# Designing a minibinder for a mycobacterial ANTAR domain-containing protein

A histidine flanked by hydrophobic side chains marks the middle of this mostly helical site on the target, an ANTAR domain-containing protein from Mycobacterium. All structures and binding outcomes here are computed, not measured.

Target sequence: MNRPGEKFVAKSPEAADIDAAAAELLDGYSKEMTTTKRLKWITAAAAVHIPAVSHAGITLITHRGVIRSVAASDVDSLVIDNIAQRYLQGPCFEVPKQQRIWRVDDVNSETRWPVFTQEVLSQTSVRSMLSIQLFGHSNGGAVLNLYAEHPNAFDEQTEEISLTFAAHAALAIETDRRTRARREPLVDRDLIAQATGVLMERFNIDASAAFVLLTQLSGKYRQVLPETANRVLNTNAT

Starting binder, 79 residues: SSSSSSSSSKFRKLIRLLMSLIHAKAEGKNVDEDELEKVAFQALKLALARYSGKMSSKEIKKEVKKLMKKAQKLMKKAQ

Backbone model:
Amino acid sequence: MNRPGEKFVAKSPEAADIDAAAAELLDGYSKEMTTTKRLKWITAAAAVHIPAVSHAGITLITHRGVIRSVAASDVDSLVIDNIAQRYLQGPCFEVPKQQRIWRVDDVNSETRWPVFTQEVLSQTSVRSMLSIQLFGHSNGGAVLNLYAEHPNAFDEQTEEISLTFAAHAALAIETDRRTRARREPLVDRDLIAQATGVLMERFNIDASAAFVLLTQLSGKYRQVLPETANRVLNTNAT
Amino acid sequence: SSSSSSSSSKFRKLIRLLMSLIHAKAEGKNVDEDELEKVAFQALKLALARYSGKMSSKEIKKEVKKLMKKAQKLMKKAQ
Repeated sequence: MNRPGEKFVAKSPEAADIDAAAAELLDGYSKEMTTTKRLKWITAAAAVHIPAVSHAGITLITHRGVIRSVAASDVDSLVIDNIAQRYLQGPCFEVPKQQRIWRVDDVNSETRWPVFTQEVLSQTSVRSMLSIQLFGHSNGGAVLNLYAEHPNAFDEQTEEISLTFAAHAALAIETDRRTRARREPLVDRDLIAQATGVLMERFNIDASAAFVLLTQLSGKYRQVLPETANRVLNTNAT
Repeated sequence: SSSSSSSSSKFRKLIRLLMSLIHAKAEGKNVDEDELEKVAFQALKLALARYSGKMSSKEIKKEVKKLMKKAQKLMKKAQ
């Protein structure tokens, strides 16, 4: 089926598909576009235009370890997120500060997450994976997941392209988070409540006093309240 | 003999620096958002051009070096 307005495709469909992905990203990237649409476009482009990749998705993980699928390209991405949540295993639960990429060359021989990989084998056709940390838990955890139906699909060149897609996804999420912190304070109530709870415990004060302290810190640092709340949540106690 | 070229190694360094900039921005450091976005788009264009074979290794190396300088300048200003 030919799309309206599509230019004549070169002899190699894989090469022409990658050029189309670049053109779509450049044409579709806009500060006016919602973050959800931008992220879905990124994962769809990755799943369609990176030859090795069959499925893609972005997983958000909260401080409480709750997974939310964002921008899944298809149902298999959602199934894998459900497996990860059910068994509390998988790359999104690995948050070492120095390691940001998890490559599974062959799901059949992967030992880091034995229940997760067994369920992926039984429920999907996925045989290799690349997971790229966009943000750790302290900044609202996020992971880009790329899946292939053959083992060893993520060679050096494929990984490089995937990392570029990850950078774009990370930038879109960061831009949205700062914009929303300025425009939609209700979304930020969870950050403020969590920071208030940390201050209550750290200083042995009630919620009202903790909120007043948070507002005083916000004023001192000349930051909007959600930024100060995030800073409280990310600061190690000394 | 037929191992990865130096342009591939430098490209990975560029992407690592871009991710570091995004994380610095998320931590509240002062990163010019418009410039970071421009560098990220150009990096994606280079990755796709390299994958498709449309640019020579020499051209890619030149463009990567240019983007690295911009990203390093952004990182210095963020500190």

Every substitution is in the binder, which meets the target with two helices. Each variant is built on the running best, initially the starting design, and compared with it.

## Tryptophan in place of Leu36 and Arg50, tyrosine in place of Ala47

On the second helix, Leu36 touches target Leu171, Ala47 touches target Ile161, and Arg50 forms a salt bridge with target Glu160. Is this variant predicted to bind less or more avidly than the running best?

Far less avidly, so it is dropped. No reliable pose emerges; three bulky rings may crowd a close-fitting surface.

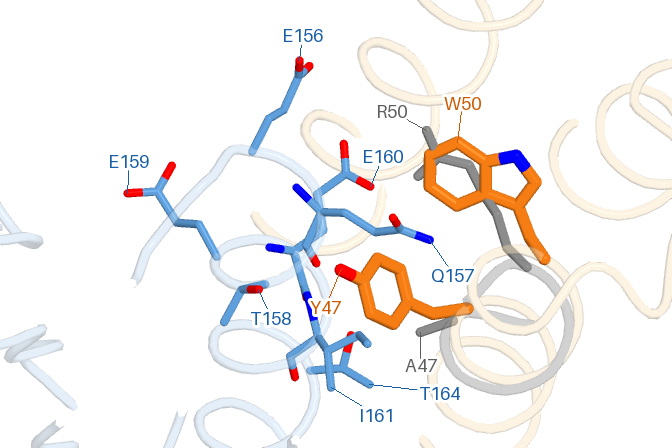
Tryptophan in place of Arg50 and tyrosine in place of Ala47, overlaid on the earlier pose near target Glu160 and Ile161, with old side chains gray, new ones orange and target residues blue. Here and below, any dashes link polar atoms that lie close in one sampled model; the text follows the consensus of the predictions, so the two can differ.

## Glutamate in place of Arg12 and Met19, isoleucine in place of Ala26

On the first helix, Arg12 pairs with target Glu159, Met19 covers target Ala167 and Ala170, and Ala26 grazes target Phe135 and Glu174. How would these substitutions change the predicted interaction?

They would weaken it greatly and are discarded. The binder cannot be placed with confidence. Glutamate plausibly repels the acidic patch at one position and suits the nonpolar surface poorly at the other.

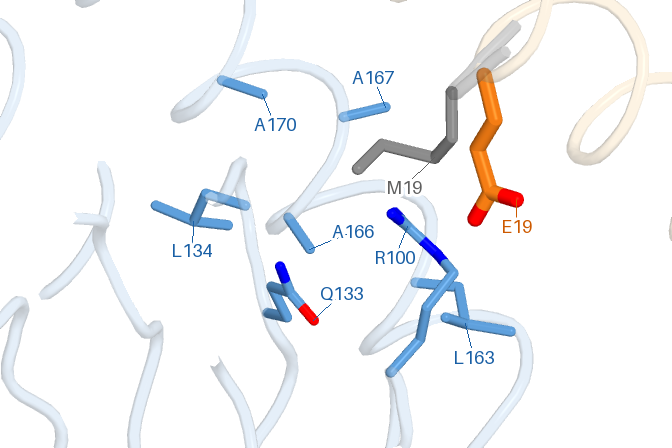
Glutamate in place of Met19, with target Leu134, Ala167 and Ala170.

## Valine in place of Ile15, lysine in place of His23, alanine in place of Phe41

On the first helix, Ile15 touches target Leu163, and His23 hydrogen-bonds to the backbone of target Leu134. On the second, Phe41 lies against target Leu26, Tyr29 and His168. Is this variant a weaker or stronger predicted partner?

Apparently neither, and the running best stays. Val15 keeps its contact, Lys23 has no lasting partner, and Ala41 makes only a backbone hydrogen bond to target His168. Both lost rings seem dispensable in this combination.

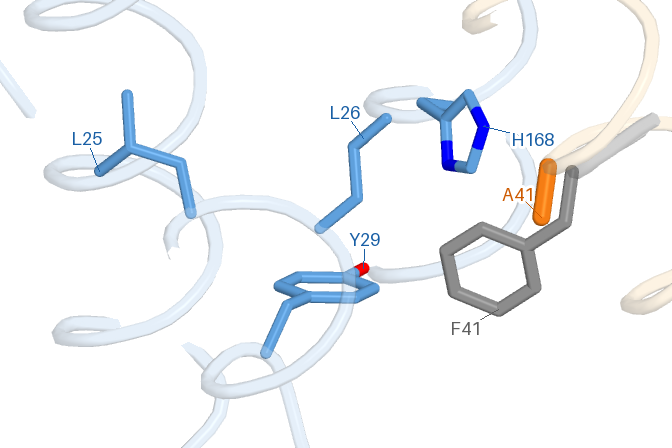
Alanine in place of Phe41, with target Leu26, Tyr29 and His168.

## Alanine in place of Arg12, tyrosine in place of Gly28, glycine in place of Glu37

Arg12 meets target Glu159 and Glu160, loop residue Gly28 has no stable contact, and second-helix Glu37 touches target Tyr29 and Leu171. Is this variant expected to be worse at binding than the running best?

Yes, far worse, and it is dropped. Its pose is uncertain, but a lost salt bridge and a helix-loosening glycine could both contribute.

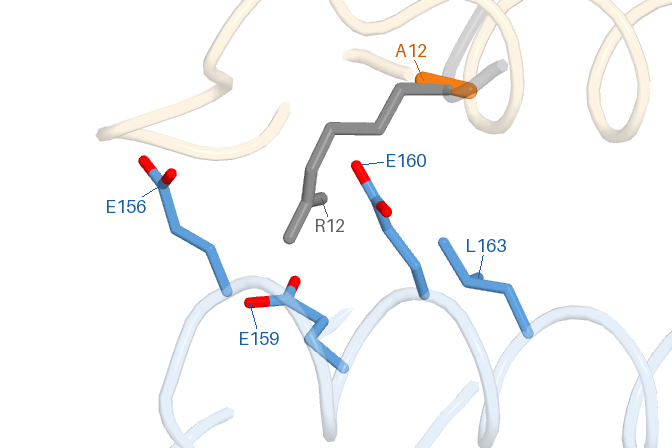
Alanine in place of Arg12, with target Glu159 and Glu160.

## Lysine in place of Glu37

Glu37 rests against target Tyr29 and Leu171. With its charge reversed, should the design bind less or more avidly?

More avidly, by prediction, and it becomes the running best. Lys37 keeps only target Leu171, while binder Lys25 gains a backbone hydrogen bond to target Arg178. The contacts explain little, though a positive charge may suit this largely acidic site.

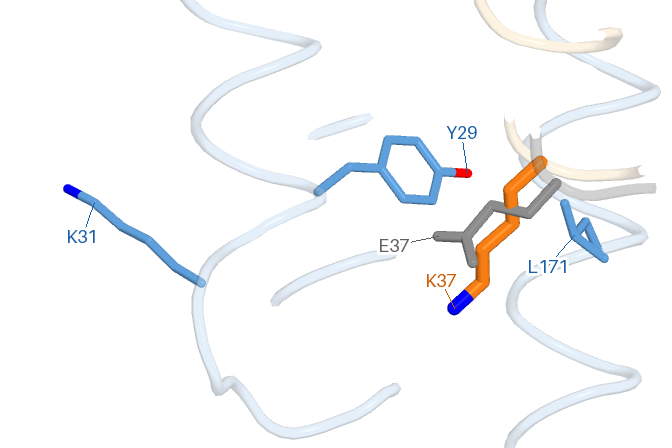
Lysine in place of Glu37, with target Tyr29, Lys31 and Leu171.

## Methionine in place of Lys25, lysine in place of Ala49, alanine in place of Ser52

First-helix Lys25 pairs with target Glu174 but sits near the positive target Arg178. On the second helix, Ala49 has no regular partner and Ser52 grazes target Ile18. How would the modelled interaction change?

It would strengthen, and all three substitutions carry forward. Met25 lies along target Glu174 and Arg178, Lys49 reaches target Ile18, and Ala52 makes only glancing contact. Binder Glu33 gains a salt bridge with target Arg178. Relief of charge repulsion may help, although no substitution is tested alone.

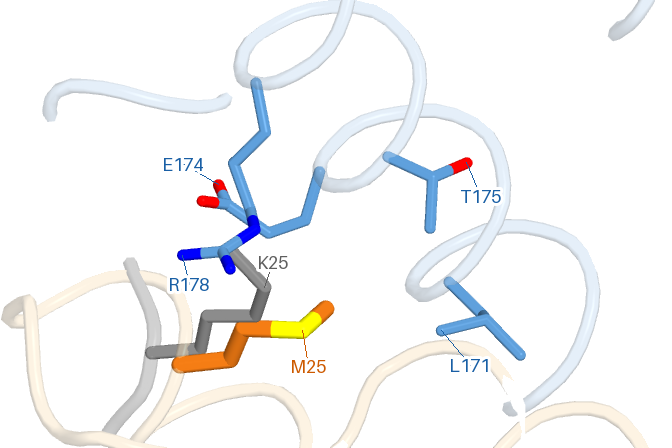
Methionine in place of Lys25, with target Glu174 and Arg178.

## Tyrosine in place of Phe11, alanine in place of Leu48, serine in place of Ala52

First-helix Phe11 touches target Glu160. Second-helix Leu48 rests on target Ile18, which Ala52 brushes. Is this variant a weaker or stronger partner?

Weaker, the prediction suggests, so it is set aside. Tyr11 adds a hydrogen bond to target Thr164, Ser52 grazes target Ala15, and Ala48 still touches target Ile18, but binder Lys49 loses that contact. Thinner hydrophobic cover there may be the cost.

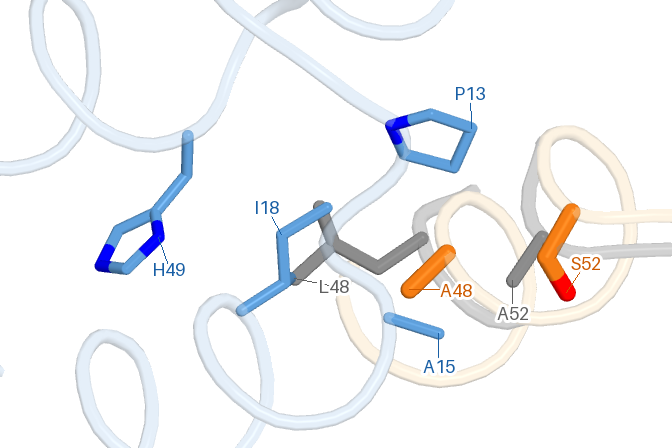
Alanine in place of Leu48 and serine in place of Ala52, with target Ala15 and Ile18.

## Valine in place of Ser7

Ser7, early in the first helix, makes no lasting target contact. Is this variant predicted to be worse at binding?

No, they are comparable, and serine stays. Val7 finds no partner either, which probably explains the tie.

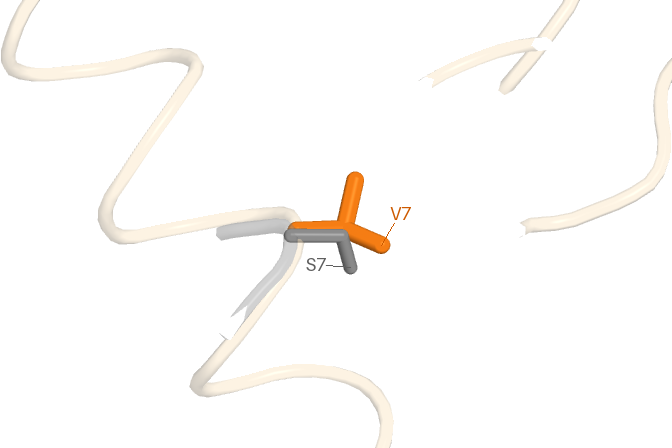
Valine in place of Ser7, with no target residue near enough to draw.

## Valine in place of Ala26, tyrosine in place of Phe41, proline in place of Leu44

Ala26 meets target Glu174 and Arg177, and Phe41 spans target Leu25, Leu26, Tyr29 and His168. One turn along, Leu44 nestles against target Leu25, Thr164 and Phe165. Would you expect less or more avid binding?

Far less avid binding is predicted, and the variant is dropped. Val26 keeps target Glu174, but Tyr41 and Pro44 both lose target Leu25, and binder Ala40 loses its backbone hydrogen bond to target His168. Proline may distort the helix.

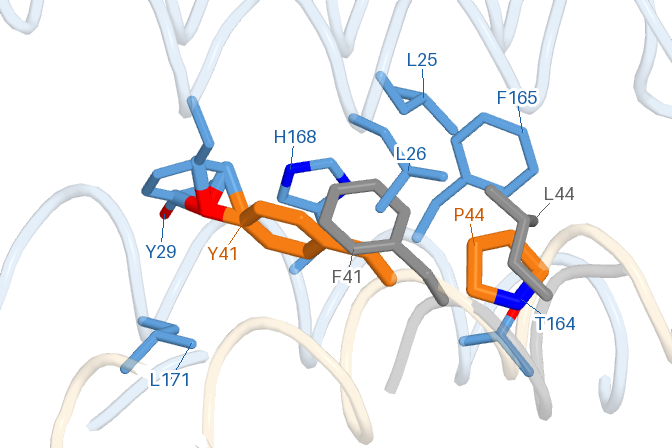
Tyrosine in place of Phe41 and proline in place of Leu44, with target Leu25, Phe165 and His168.

## Methionine in place of Phe41, leucine in place of Ala43, valine in place of Arg50

Phe41 covers the patch around target Leu26, Ala43 skims target Thr164, and Arg50 pairs with target Glu160. What would these second-helix substitutions do to the computed interaction?

They would weaken it, so none is kept. Leu43 settles on target Thr164, but Met41 loses target Leu25 and His168, and Val50 cannot form the salt bridge. These losses may outweigh the gain.

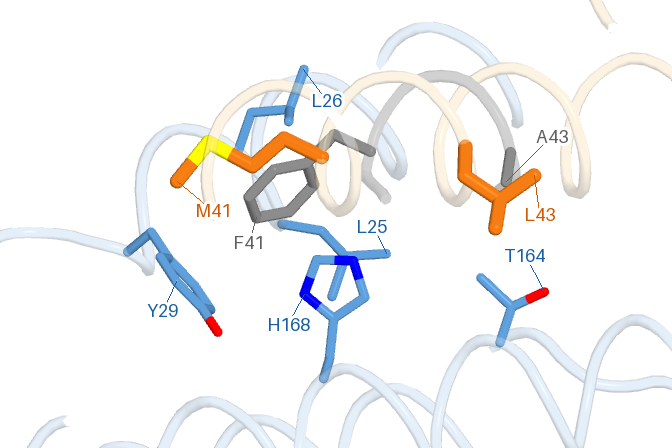
Methionine in place of Phe41 and leucine in place of Ala43, with target Leu26, Tyr29 and Thr164.

## Isoleucine in place of Met19, valine in place of Met25, lysine in place of Arg50

Met19 covers target Leu134, Ala167 and Ala170, Met25 touches target Glu174 and Arg178, and Arg50 pairs with target Glu160. Is this variant a weaker or stronger predicted partner?

Much weaker, it appears, and it is discarded. Lys50 preserves the salt bridge, but Ile19 merely grazes target Ala167 and Val25 loses target Glu174. The branched side chains probably lack methionine's reach.

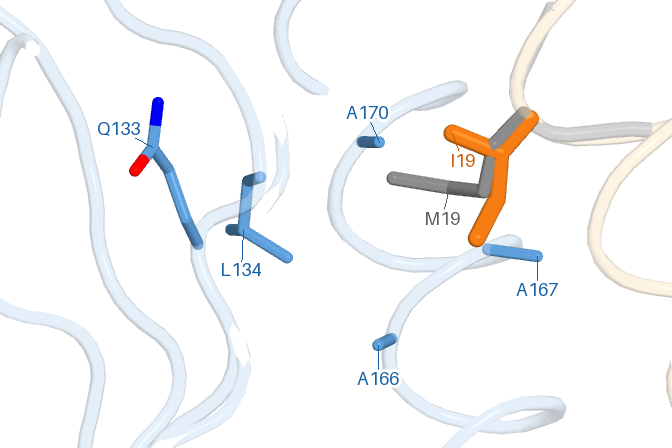
Isoleucine in place of Met19, with target Leu134, Ala167 and Ala170.

## Arginine in place of Ile15, histidine in place of Phe41, glutamate in place of Leu44

Ile15 touches target Leu163 and Thr164, while Phe41 and Leu44 together cover target Leu25, Leu26 and Phe165. Is this variant expected to bind worse than the running best?

Yes, far worse, so it is dropped. No dependable pose is found. Burying charged groups against these nonpolar surfaces is likely costly.

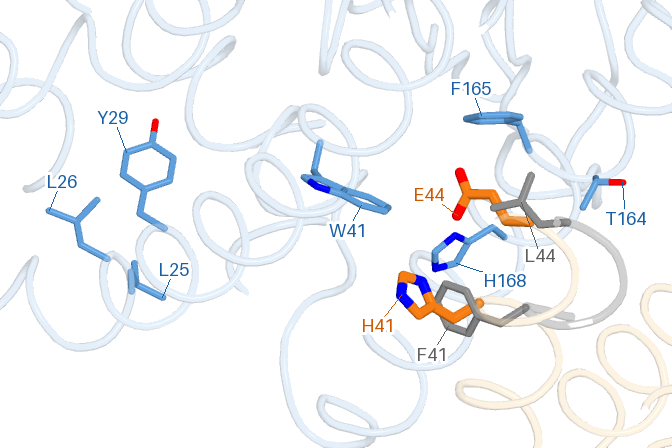
Glutamate in place of Leu44 and histidine in place of Phe41, with target Leu25, Phe165 and His168.

## Arginine in place of Ala52

Late in the second helix, Ala52 brushes target Pro13 and Ile18. Is the arginine variant predicted to bind less or more avidly?

About equally avidly, and alanine stays. Arg52 rests on target Ile18, and binder Lys45 gains a salt bridge with target Asp19. Such peripheral contacts may be too exposed to add much.

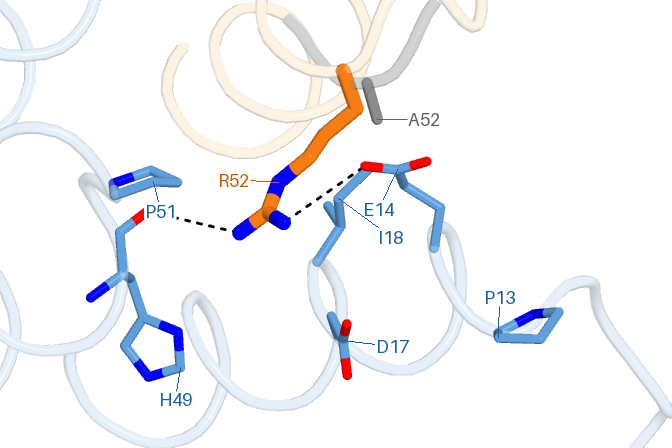
Arginine in place of Ala52, with target Pro13 and Ile18.

## Valine in place of His23, tyrosine in place of Phe41, histidine in place of Tyr51

His23 meets target Leu134 and Phe135, Phe41 spans target Leu25, Leu26, Tyr29 and His168, and second-helix Tyr51 touches target Pro51, Gln157 and Ile161. How would the predicted interaction respond?

It would weaken, leaving the running best unchanged. His51 adds a hydrogen bond to target Gln157, Val23 disengages, and Tyr41 shifts to target Ala22 and Leu26. Similar losses at positions 23 and 41 are tolerated in an earlier variant, so the cause is unclear.

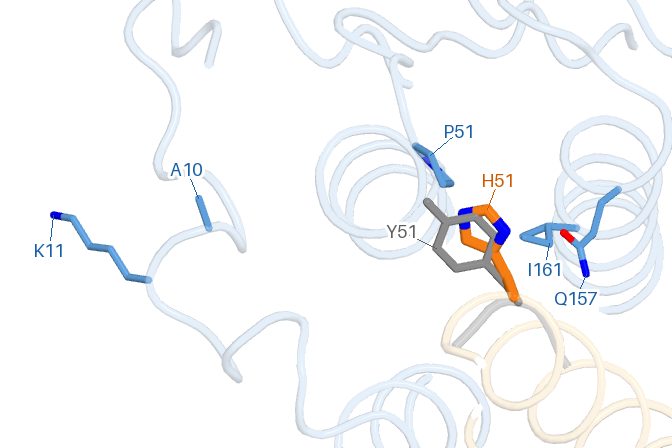
Histidine in place of Tyr51, with target Pro51, Gln157 and Ile161.

## Valine in place of Ile15 and Phe41, isoleucine in place of Leu44

Ile15 lies on target Leu163 and Thr164, while Phe41 and Leu44 share the hydrophobic patch around target Leu25. Is this variant a weaker or stronger partner?

Stronger, it appears from the prediction, and it becomes the running best. Val15 keeps its contacts, Val41 touches target Ala22, Leu25 and Leu26, and Ile44 adds target His168 to leucine's former partners. Binder Leu18 and Met25 also gain contacts. Compact nonpolar side chains may seat both helices better, though the credit cannot be divided.

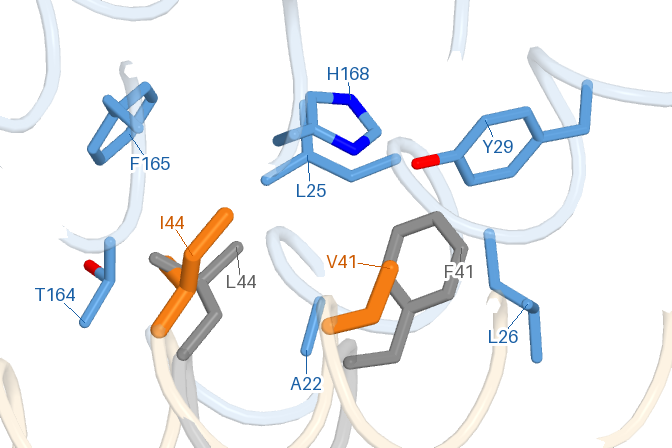
Valine in place of Phe41 and isoleucine in place of Leu44, with target Ala22, Leu25, Leu26 and His168.

## Arginine in place of Ser4, valine in place of Lys37, isoleucine in place of Ala47

Ser4, in the opening loop, has no stable partner. Lys37 touches target Tyr29, Leu171 and Thr175, and Ala47 touches target Ile161. Is this variant predicted to be worse at binding?

Yes, worse, and it is not kept. Arg4 stays free, Val37 loses target Thr175, and Ile47 spreads onto target Glu160 and Thr164. Binder Phe11 and Ile22 each lose a contact, so bulk at position 47 may nudge the first helix away.

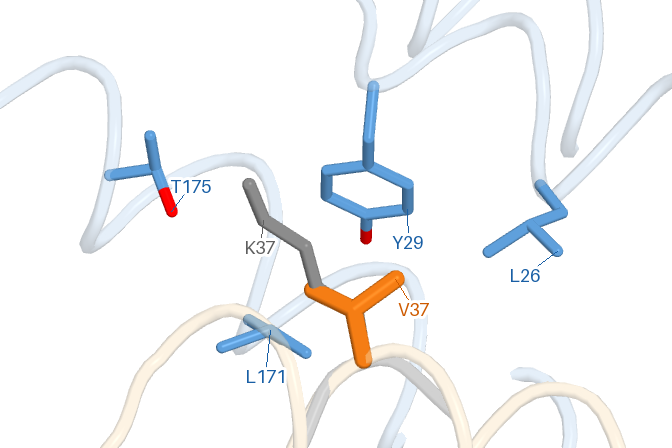
Valine in place of Lys37, with target Tyr29, Leu171 and Thr175.

## What this target wants from a binder

The overall best design carries Val15, Met25, Lys37, Val41, Ile44, Lys49 and Ala52, and is predicted to bind far better than the start, with a confidently modelled interface.

Final sequence: SSSSSSSSSKFRKLVRLLMSLIHAMAEGKNVDEDELKKVAVQAIKLALKRYAGKMSSKEIKKEVKKLMKKAQKLMKKAQ

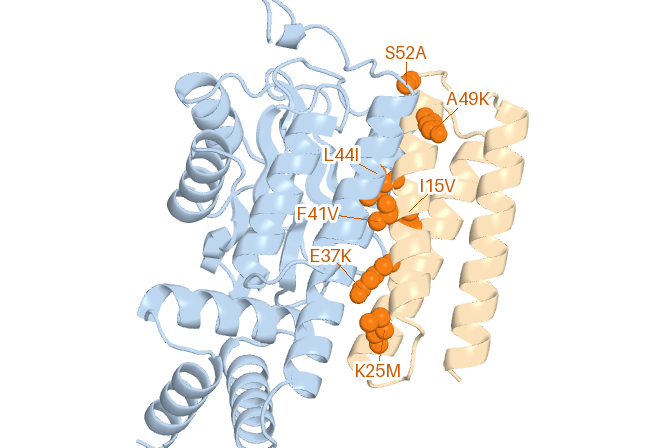
The final complex, with the target pale blue, the binder pale orange and side chains that differ from the start as orange spheres.

The predictions favor a nonpolar core. Binder Val15, Met19 and Ile22 follow the target helix from Leu163 to Leu171, while compact Val41 and Ile44 cover the patch around target Leu25 and His168. Long, flexible side chains appear preferred at binder positions 19, 25 and 37, alanine at 47 and leucine at 48.

Around the core, the favored design matches charges: binder Arg12 and Arg50 face target Glu159 and Glu160, binder Lys45 and Lys49 face target Asp19, and binder Glu33 faces target Arg178 and Arg182.

The predictions argue against charges or proline in the core, bulk at position 47, and removal of the binder's arginine salt bridges. Only lysine in place of Glu37 is shown to help on its own; the other preferences are inferred from grouped substitutions and modelled contacts.